Interviewer: The target is a nuclear transport factor 2 family protein from an unclassified Burkholderia: MNVLDEVRALEGKRFDAMQAGELDAIAALLDPRLIYVHSSGLVDSRDTYLAALASAEYTYHSVEVVKDEQAVVEGDVVILNRLLAVSMTVKSSGQTLARQLSATSVWSRANDARAWLLVASHSTNLA

The starting nanobody binder, numbered sequentially, is: QVQLVESGGGLVQAGGSLRLSCAASGFPGNPIVYHWYRQAPGKEREWVAAINARRDFTHYADSVKGRFTISRDNAKNTVYLQMNSLKPEDTAVYYCNVLIREGEYGFVDYWGQGTQVTVSA

The two are predicted to dock like this:
Amino acid sequence: MNVLDEVRALEGKRFDAMQAGELDAIAALLDPRLIYVHSSGLVDSRDTYLAALASAEYTYHSVEVVKDEQAVVEGDVVILNRLLAVSMTVKSSGQTLARQLSATSVWSRANDARAWLLVASHSTNLA
Amino acid sequence: QVQLVESGGGLVQAGGSLRLSCAASGFPGNPIVYHWYRQAPGKEREWVAAINARRDFTHYADSVKGRFTISRDNAKNTVYLQMNSLKPEDTAVYYCNVLIREGEYGFVDYWGQGTQVTVSA
Repeated sequence: MNVLDEVRALEGKRFDAMQAGELDAIAALLDPRLIYVHSSGLVDSRDTYLAALASAEYTYHSVEVVKDEQAVVEGDVVILNRLLAVSMTVKSSGQTLARQLSATSVWSRANDARAWLLVASHSTNLA
Repeated sequence: QVQLVESGGGLVQAGGSLRLSCAASGFPGNPIVYHWYRQAPGKEREWVAAINARRDFTHYADSVKGRFTISRDNAKNTVYLQMNSLKPEDTAVYYCNVLIREGEYGFVDYWGQGTQVTVSA
């Protein structure tokens, strides 16, 4: 199987789990070393990201890949850069947001289980 | 052109139920998410519920979770909000909203005119 296709499928599962609010499914795809940079500039670790999801601070109504921009496959690492369309509600503000994001995700299987896990995510709002 | 027409509002006693409908037509692109919002007098409009247009993912504000159910009938292009165990605090104008992706780069919201729900003590 093509490694790039495998990682894209896992990211699709992550997006489905986000939309479904399935915390165990999300957690299963996250590396303990996760660095998650939100489009707001907020930085989460794996634990703080999962805690925010558990509190329902973020509710993802839709996460769709608009375009695969670029990808890098380098040994046990895959980097995806994609244009995403995201609709969500933030509980603290009560507001629903819809945004297009340039998102870079870094997936690695350099771990004891040899499992592809999300190590980094970085999103920027498009103007 | 997109039209969203809400119906089913009215006056109901606390503890009662209402079912709101939103008939949608004229979509210029692909619907992404349907929402219900509400606005009480003197308050900001607040999000109530959402349903994903492609999948059956549904979400609710904490204040209505367990009492309200959003659903849709794809064949009729209609979105519903079943409201049970209504409280006076649910009194508001309820709005249907659809988020549509138009082209490759934009989002557009369309809003209905709203339907009044009044819950008496």

Designer: All structures and outcomes here are a model's predictions, plausible but unverified.

Interviewer: The binder's CDR3 Phe107 rests against target Ala85, Ala98, Arg99 and Gln100. Is F107Y harmful or helpful?

Designer: Very harmful, the model predicts. No reliable pose emerges. The added hydroxyl may be too bulky or polar for this alanine-lined patch.

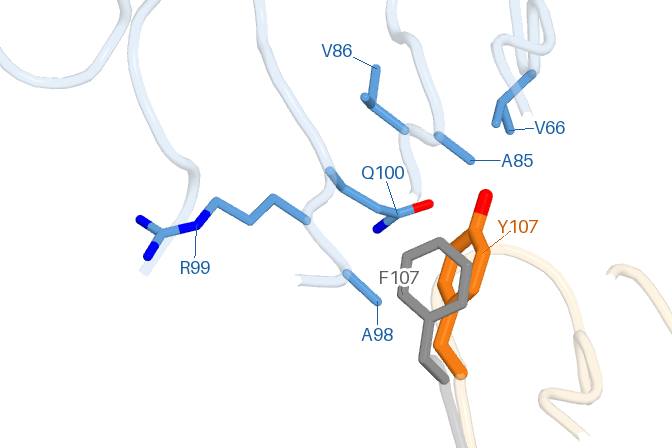
F107Y overlaid on the earlier pose near target Ala85, Ala98 and Gln100, with the old side chain gray, the new orange and target residues blue. Here and below, any dashes link polar atoms that lie close in one sampled model; only those that persist from model to model count as bonds in the text.

Interviewer: Binder Val33 and His59 touch target His61, while His59 and Tyr105 hydrogen-bond to target Gln19 and Gln100 respectively. Is V33Y/H59L/Y105L predicted to bind more tightly?

Designer: No, more weakly, and its placement is uncertain. Leucine cannot make His59's side-chain hydrogen bonds, but any of the substitutions could be responsible.

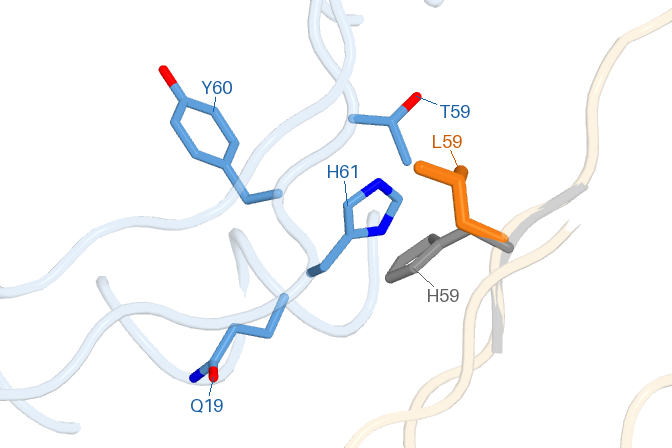
H59L overlaid on the earlier pose near target Gln19, Thr59 and His61.

Interviewer: In CDR2, Arg55 forms a salt bridge with target Asp16, and Phe57 lies against target Gln19 and Ala20. Does predicted binding get worse or better with R55N/F57V?

Designer: Worse, most likely, with no dependable pose. Losing both the charge and the ring probably loosens the hold on that helix.

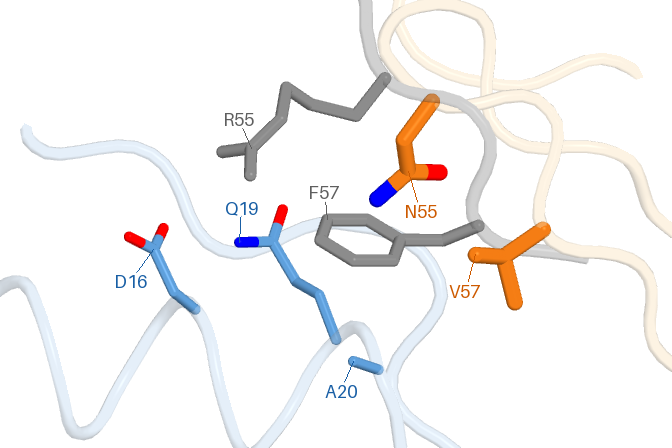
R55N/F57V beside target Asp16, Gln19 and Ala20.

Interviewer: CDR1's Asn30 has no lasting contact with the target. Is N30R harmful or helpful?

Designer: Helpful, apparently, making this the best design so far. The long, positive arginine reaches target Glu64, and that salt bridge probably explains the gain.

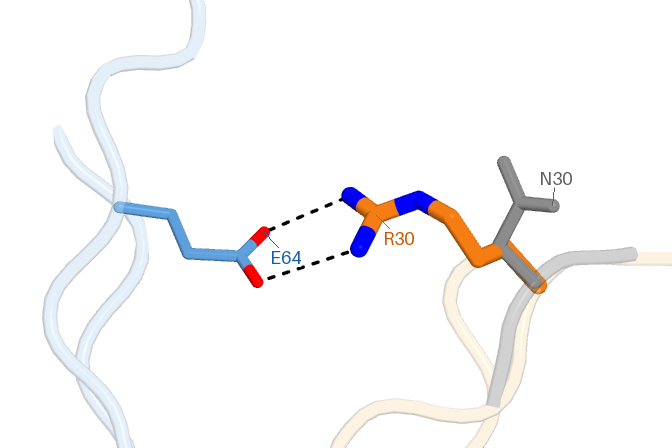
N30R beside target Glu64.

Interviewer: Back to Arg55 and Phe57, on the target's Asp16 helix. Should R55Y/F57Y bind more tightly than the best design so far?

Designer: No; predicted binding is far weaker, and the pose is unresolved. Removing the charge opposite Asp16 is again a suspect, though neither substitution is isolated.

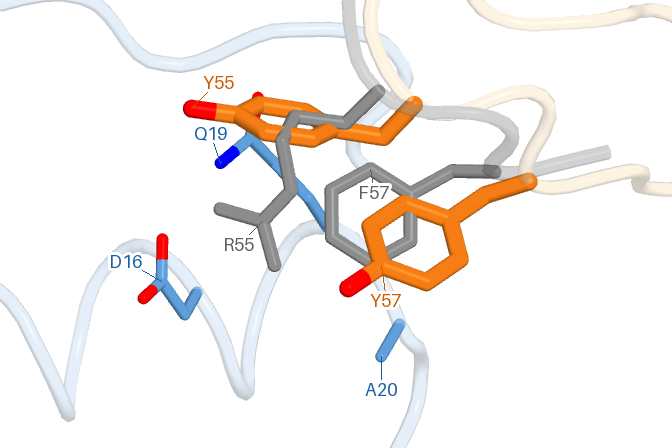
R55Y/F57Y beside target Asp16, Gln19 and Ala20.

Interviewer: CDR3's Tyr105 now touches target Leu83 and Gln100, and its backbone hydrogen-bonds to Gln100. Is Y105M expected to bind worse or better?

Designer: Much worse, most likely. The backbone bond survives but the packing disappears, suggesting that flexible methionine cannot replace the broad ring. Binder His59 also trades its hydrogen bond to target His61 for one to target Tyr60's backbone.

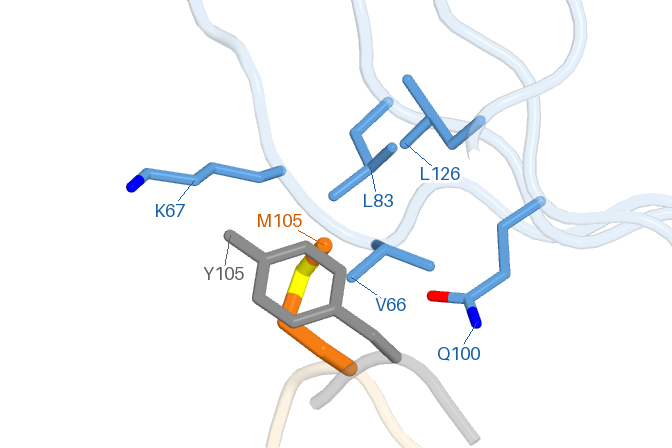
Y105M near target Leu83, Gln100 and Leu126.

Interviewer: Binder Gly106 grazes target Gln100, while Phe107 covers target Ala85, Ala98 and Gln100. Is G106L/F107L harmful or helpful?

Designer: Helpful in the model, so both stay. Leu107 keeps those contacts and touches target Arg99, while Leu106 still only grazes Gln100. Binder Asn52 gains a hydrogen bond to target Ser62, and framework Tyr37 loses one to target Thr96. Leucine may fit the patch better, or replacing glycine may steady the loop.

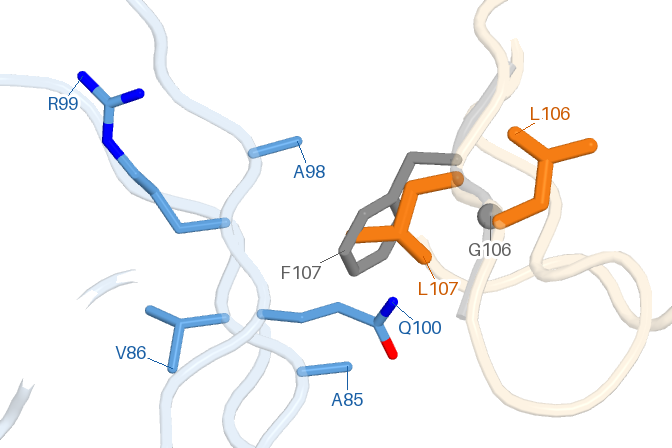
G106L/F107L near target Ala85, Ala98, Arg99 and Gln100.

Interviewer: Binder Arg54 and Glu104 form salt bridges with target Glu64 and Lys67 respectively, and Phe57 touches target Gln19 and Ala20. Is R54P/F57Y/E104P predicted to bind more tightly?

Designer: No, far more weakly. Tyr57 adds a hydrogen bond to target Asp16, and binder Arg101 picks up Glu64, but both original bridges vanish. The prolines may also distort their loops.

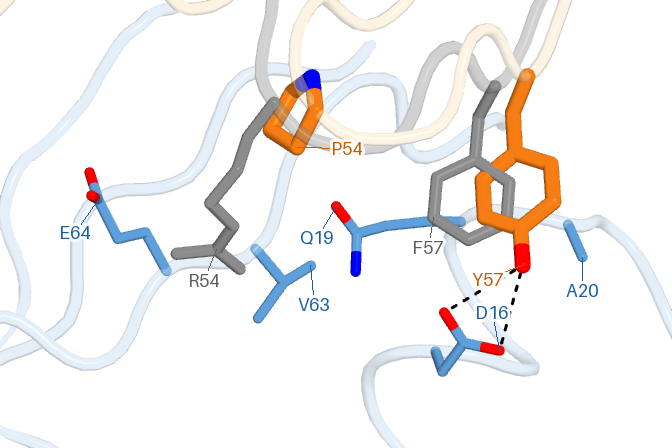
R54P/F57Y near target Asp16, Gln19, Ala20 and Glu64.

Interviewer: Leu107 sits against target Ala85, Ala98, Arg99 and Gln100. Does predicted binding get worse or better with L107Y?

Designer: Far worse, with no trustworthy pose. Tyrosine here now loses to both phenylalanine and leucine, which points to its hydroxyl.

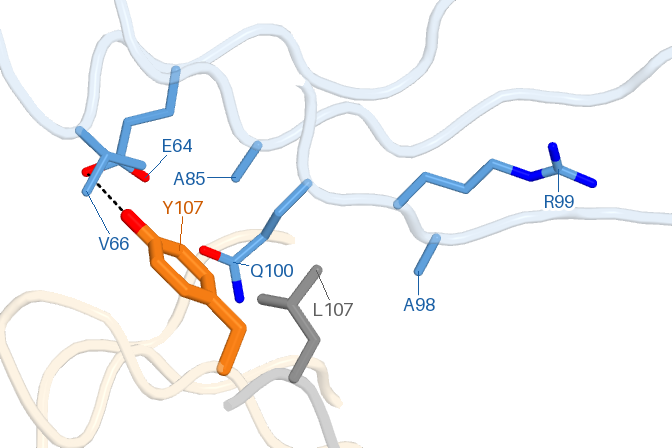
L107Y near target Ala85, Ala98, Arg99 and Gln100.

Interviewer: Binder Arg54 pairs with target Glu64, Arg101 touches target Val66, and Asp109 has no stable contact. Is R54P/R101L/D109H harmful or helpful?

Designer: Very harmful, apparently. Leu101 retains Val66 and His109 brushes target Ala98, but Pro54 loses the bridge and binder Val33 leaves target His61. Removing two arginines near acidic Glu64 is a plausible cause.

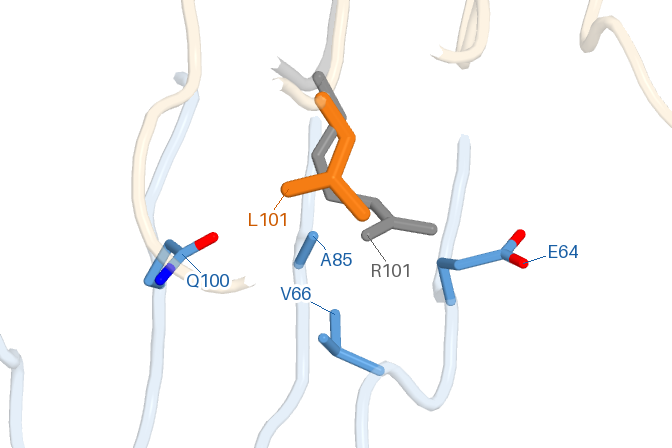
R101L near target Glu64 and Val66.

Interviewer: CDR1's Val33 leans on target His61. Should V33A bind more tightly than the best design so far?

Designer: No; modelled binding is much weaker. Alanine loses His61 and merely skims target Ser87, presumably because it is too short to fill the space.

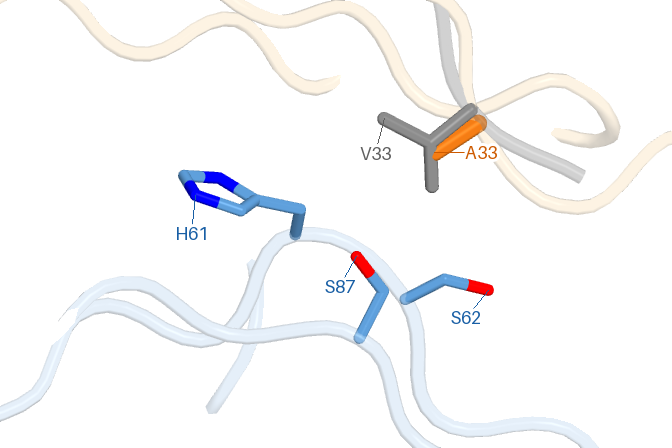
V33A near target His61, Ser62 and Ser87.

Interviewer: Binder Pro28 has no persistent contact, Ile32 brushes target Ser62 and Glu64, and Arg55 pairs with target Asp16. Is P28T/I32L/R55K expected to bind worse or better?

Designer: Better, most likely, and all three carry forward. Leu32 settles against Glu64, Lys55 preserves the Asp16 bridge, and Thr28 stays unengaged. Binder Arg101 replaces Arg54 in bridging to Glu64, and Asn52 loses its Ser62 bond. Closer packing around Glu64 may help, but no substitution can claim the credit alone.

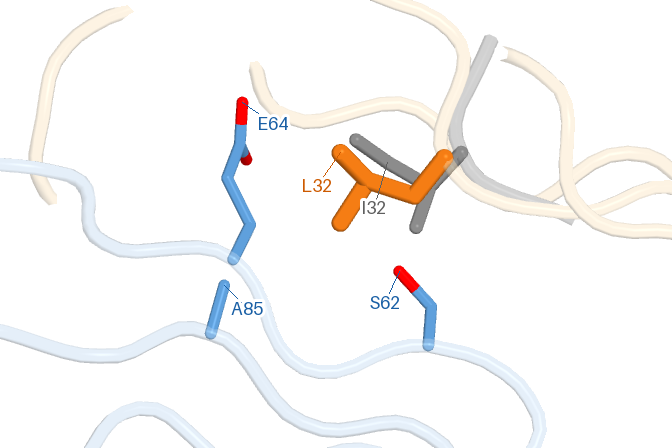
I32L near target Ser62, Glu64 and Ala85.

Interviewer: In CDR2, Asp56 makes no regular contact, while Phe57 now touches target Asp16, Gln19 and Ala20. Is D56G/F57Y harmful or helpful?

Designer: Helpful, by prediction, giving a new best design so far. Tyr57 touches the same residues, so its contacts don't explain the gain. Binder Arg54 regains its Glu64 bridge and Val33 reaches target Ser62; perhaps glycine lets the loop adjust. Tyr57's earlier losses may therefore reflect the accompanying substitutions.

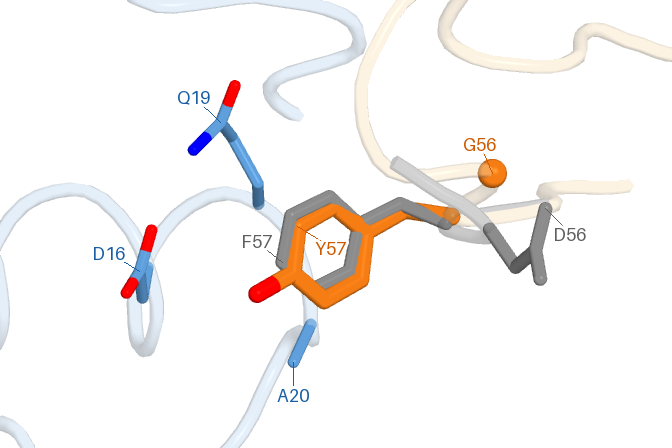
D56G/F57Y beside target Asp16, Gln19 and Ala20.

Interviewer: Binder His59 touches target Thr59 and hydrogen-bonds to target His61 and Gln19's backbone. Binder Glu104 touches target Val66, pairs with Lys67 and bonds through its backbone to Gln100. Is H59Q/E104S predicted to bind more tightly?

Designer: No, more weakly. Gln59 keeps histidine's contacts and adds target Tyr60's backbone, whereas Ser104 retains only the Gln100 bond. Losing Val66 and Lys67 seems the likelier cause, though Arg54's bridge also breaks.

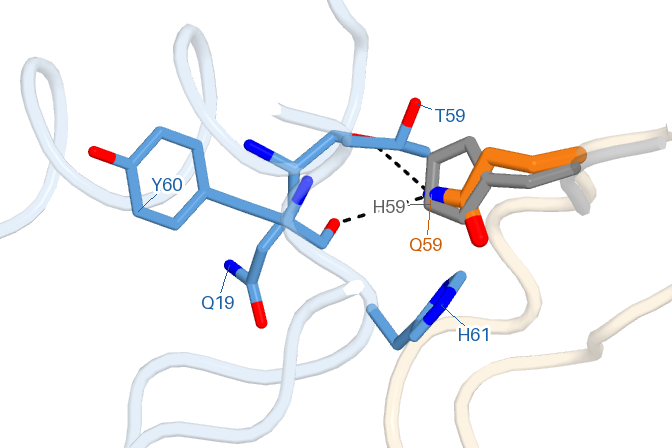
H59Q near target Gln19, Thr59, Tyr60 and His61.

Interviewer: Binder His59 holds target Gln19, Thr59 and His61, Leu99 touches target Ala98, and Tyr105 now lies on target Leu83 and Leu126. Does predicted binding get worse or better with H59R/L99V/Y105E?

Designer: Much worse. Val99 keeps Ala98, but Arg59 leaves His61 and bonds to the backbones of target Met18 and Tyr60. Glu105 makes only a backbone bond to target Gln100, its charge probably unsuited to the leucines. Either loss could matter.

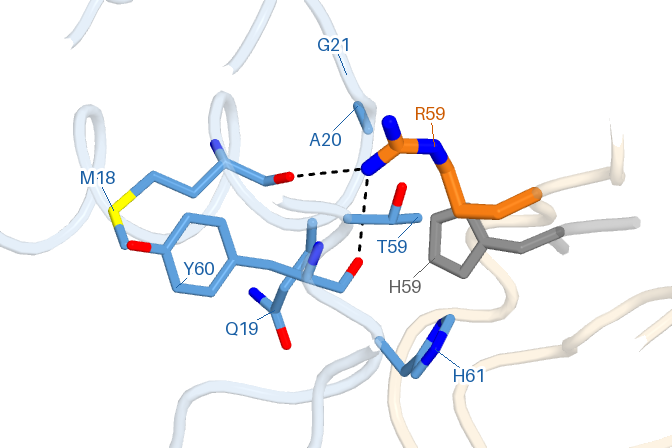
H59R near target Met18, Ala20, Tyr60 and His61.

Interviewer: Which design is best overall?

Designer: The one carrying P28T/N30R/I32L/R55K/D56G/F57Y/G106L/F107L. It is predicted to bind far better than the start, with a confidently modelled interface.

Its sequence is: QVQLVESGGGLVQAGGSLRLSCAASGFTGRPLVYHWYRQAPGKEREWVAAINARKGYTHYADSVKGRFTISRDNAKNTVYLQMNSLKPEDTAVYYCNVLIREGEYLLVDYWGQGTQVTVSA

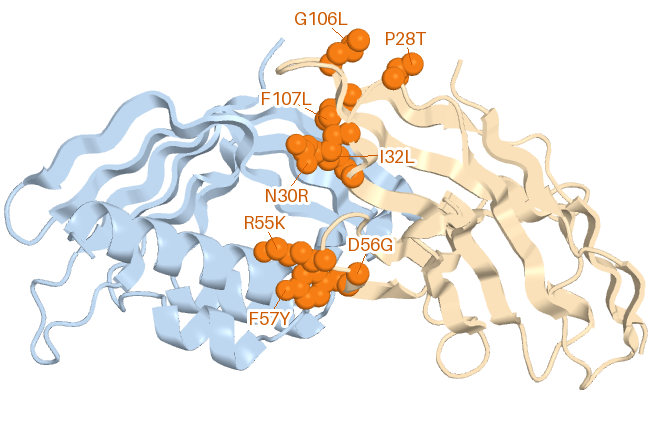
The final complex, with the target pale blue, the binder pale orange and substituted side chains as orange spheres.

Interviewer: What does this target want from a binder?

Designer: The predictions favor close packing around target His61, supplied by binder Val33, His35, Trp47 and Ala50, with hydrogen bonds from Asn52 and His59. They favor complementary charges: binder arginines at 30, 54 and 101 around target Glu64, lysine or arginine at 55 for target Asp16, and Glu104 for target Lys67. Rings suit binder position 57, against the helix, and 105, against target Leu83 and Leu126, while 107 suits a nonpolar side chain such as leucine.

They argue against tyrosine at binder position 107, alanine at 33 and methionine at 105. Less certainly, since these come with other substitutions, they discourage proline at 54, replacing His59, and removing the charge at 55 or 104.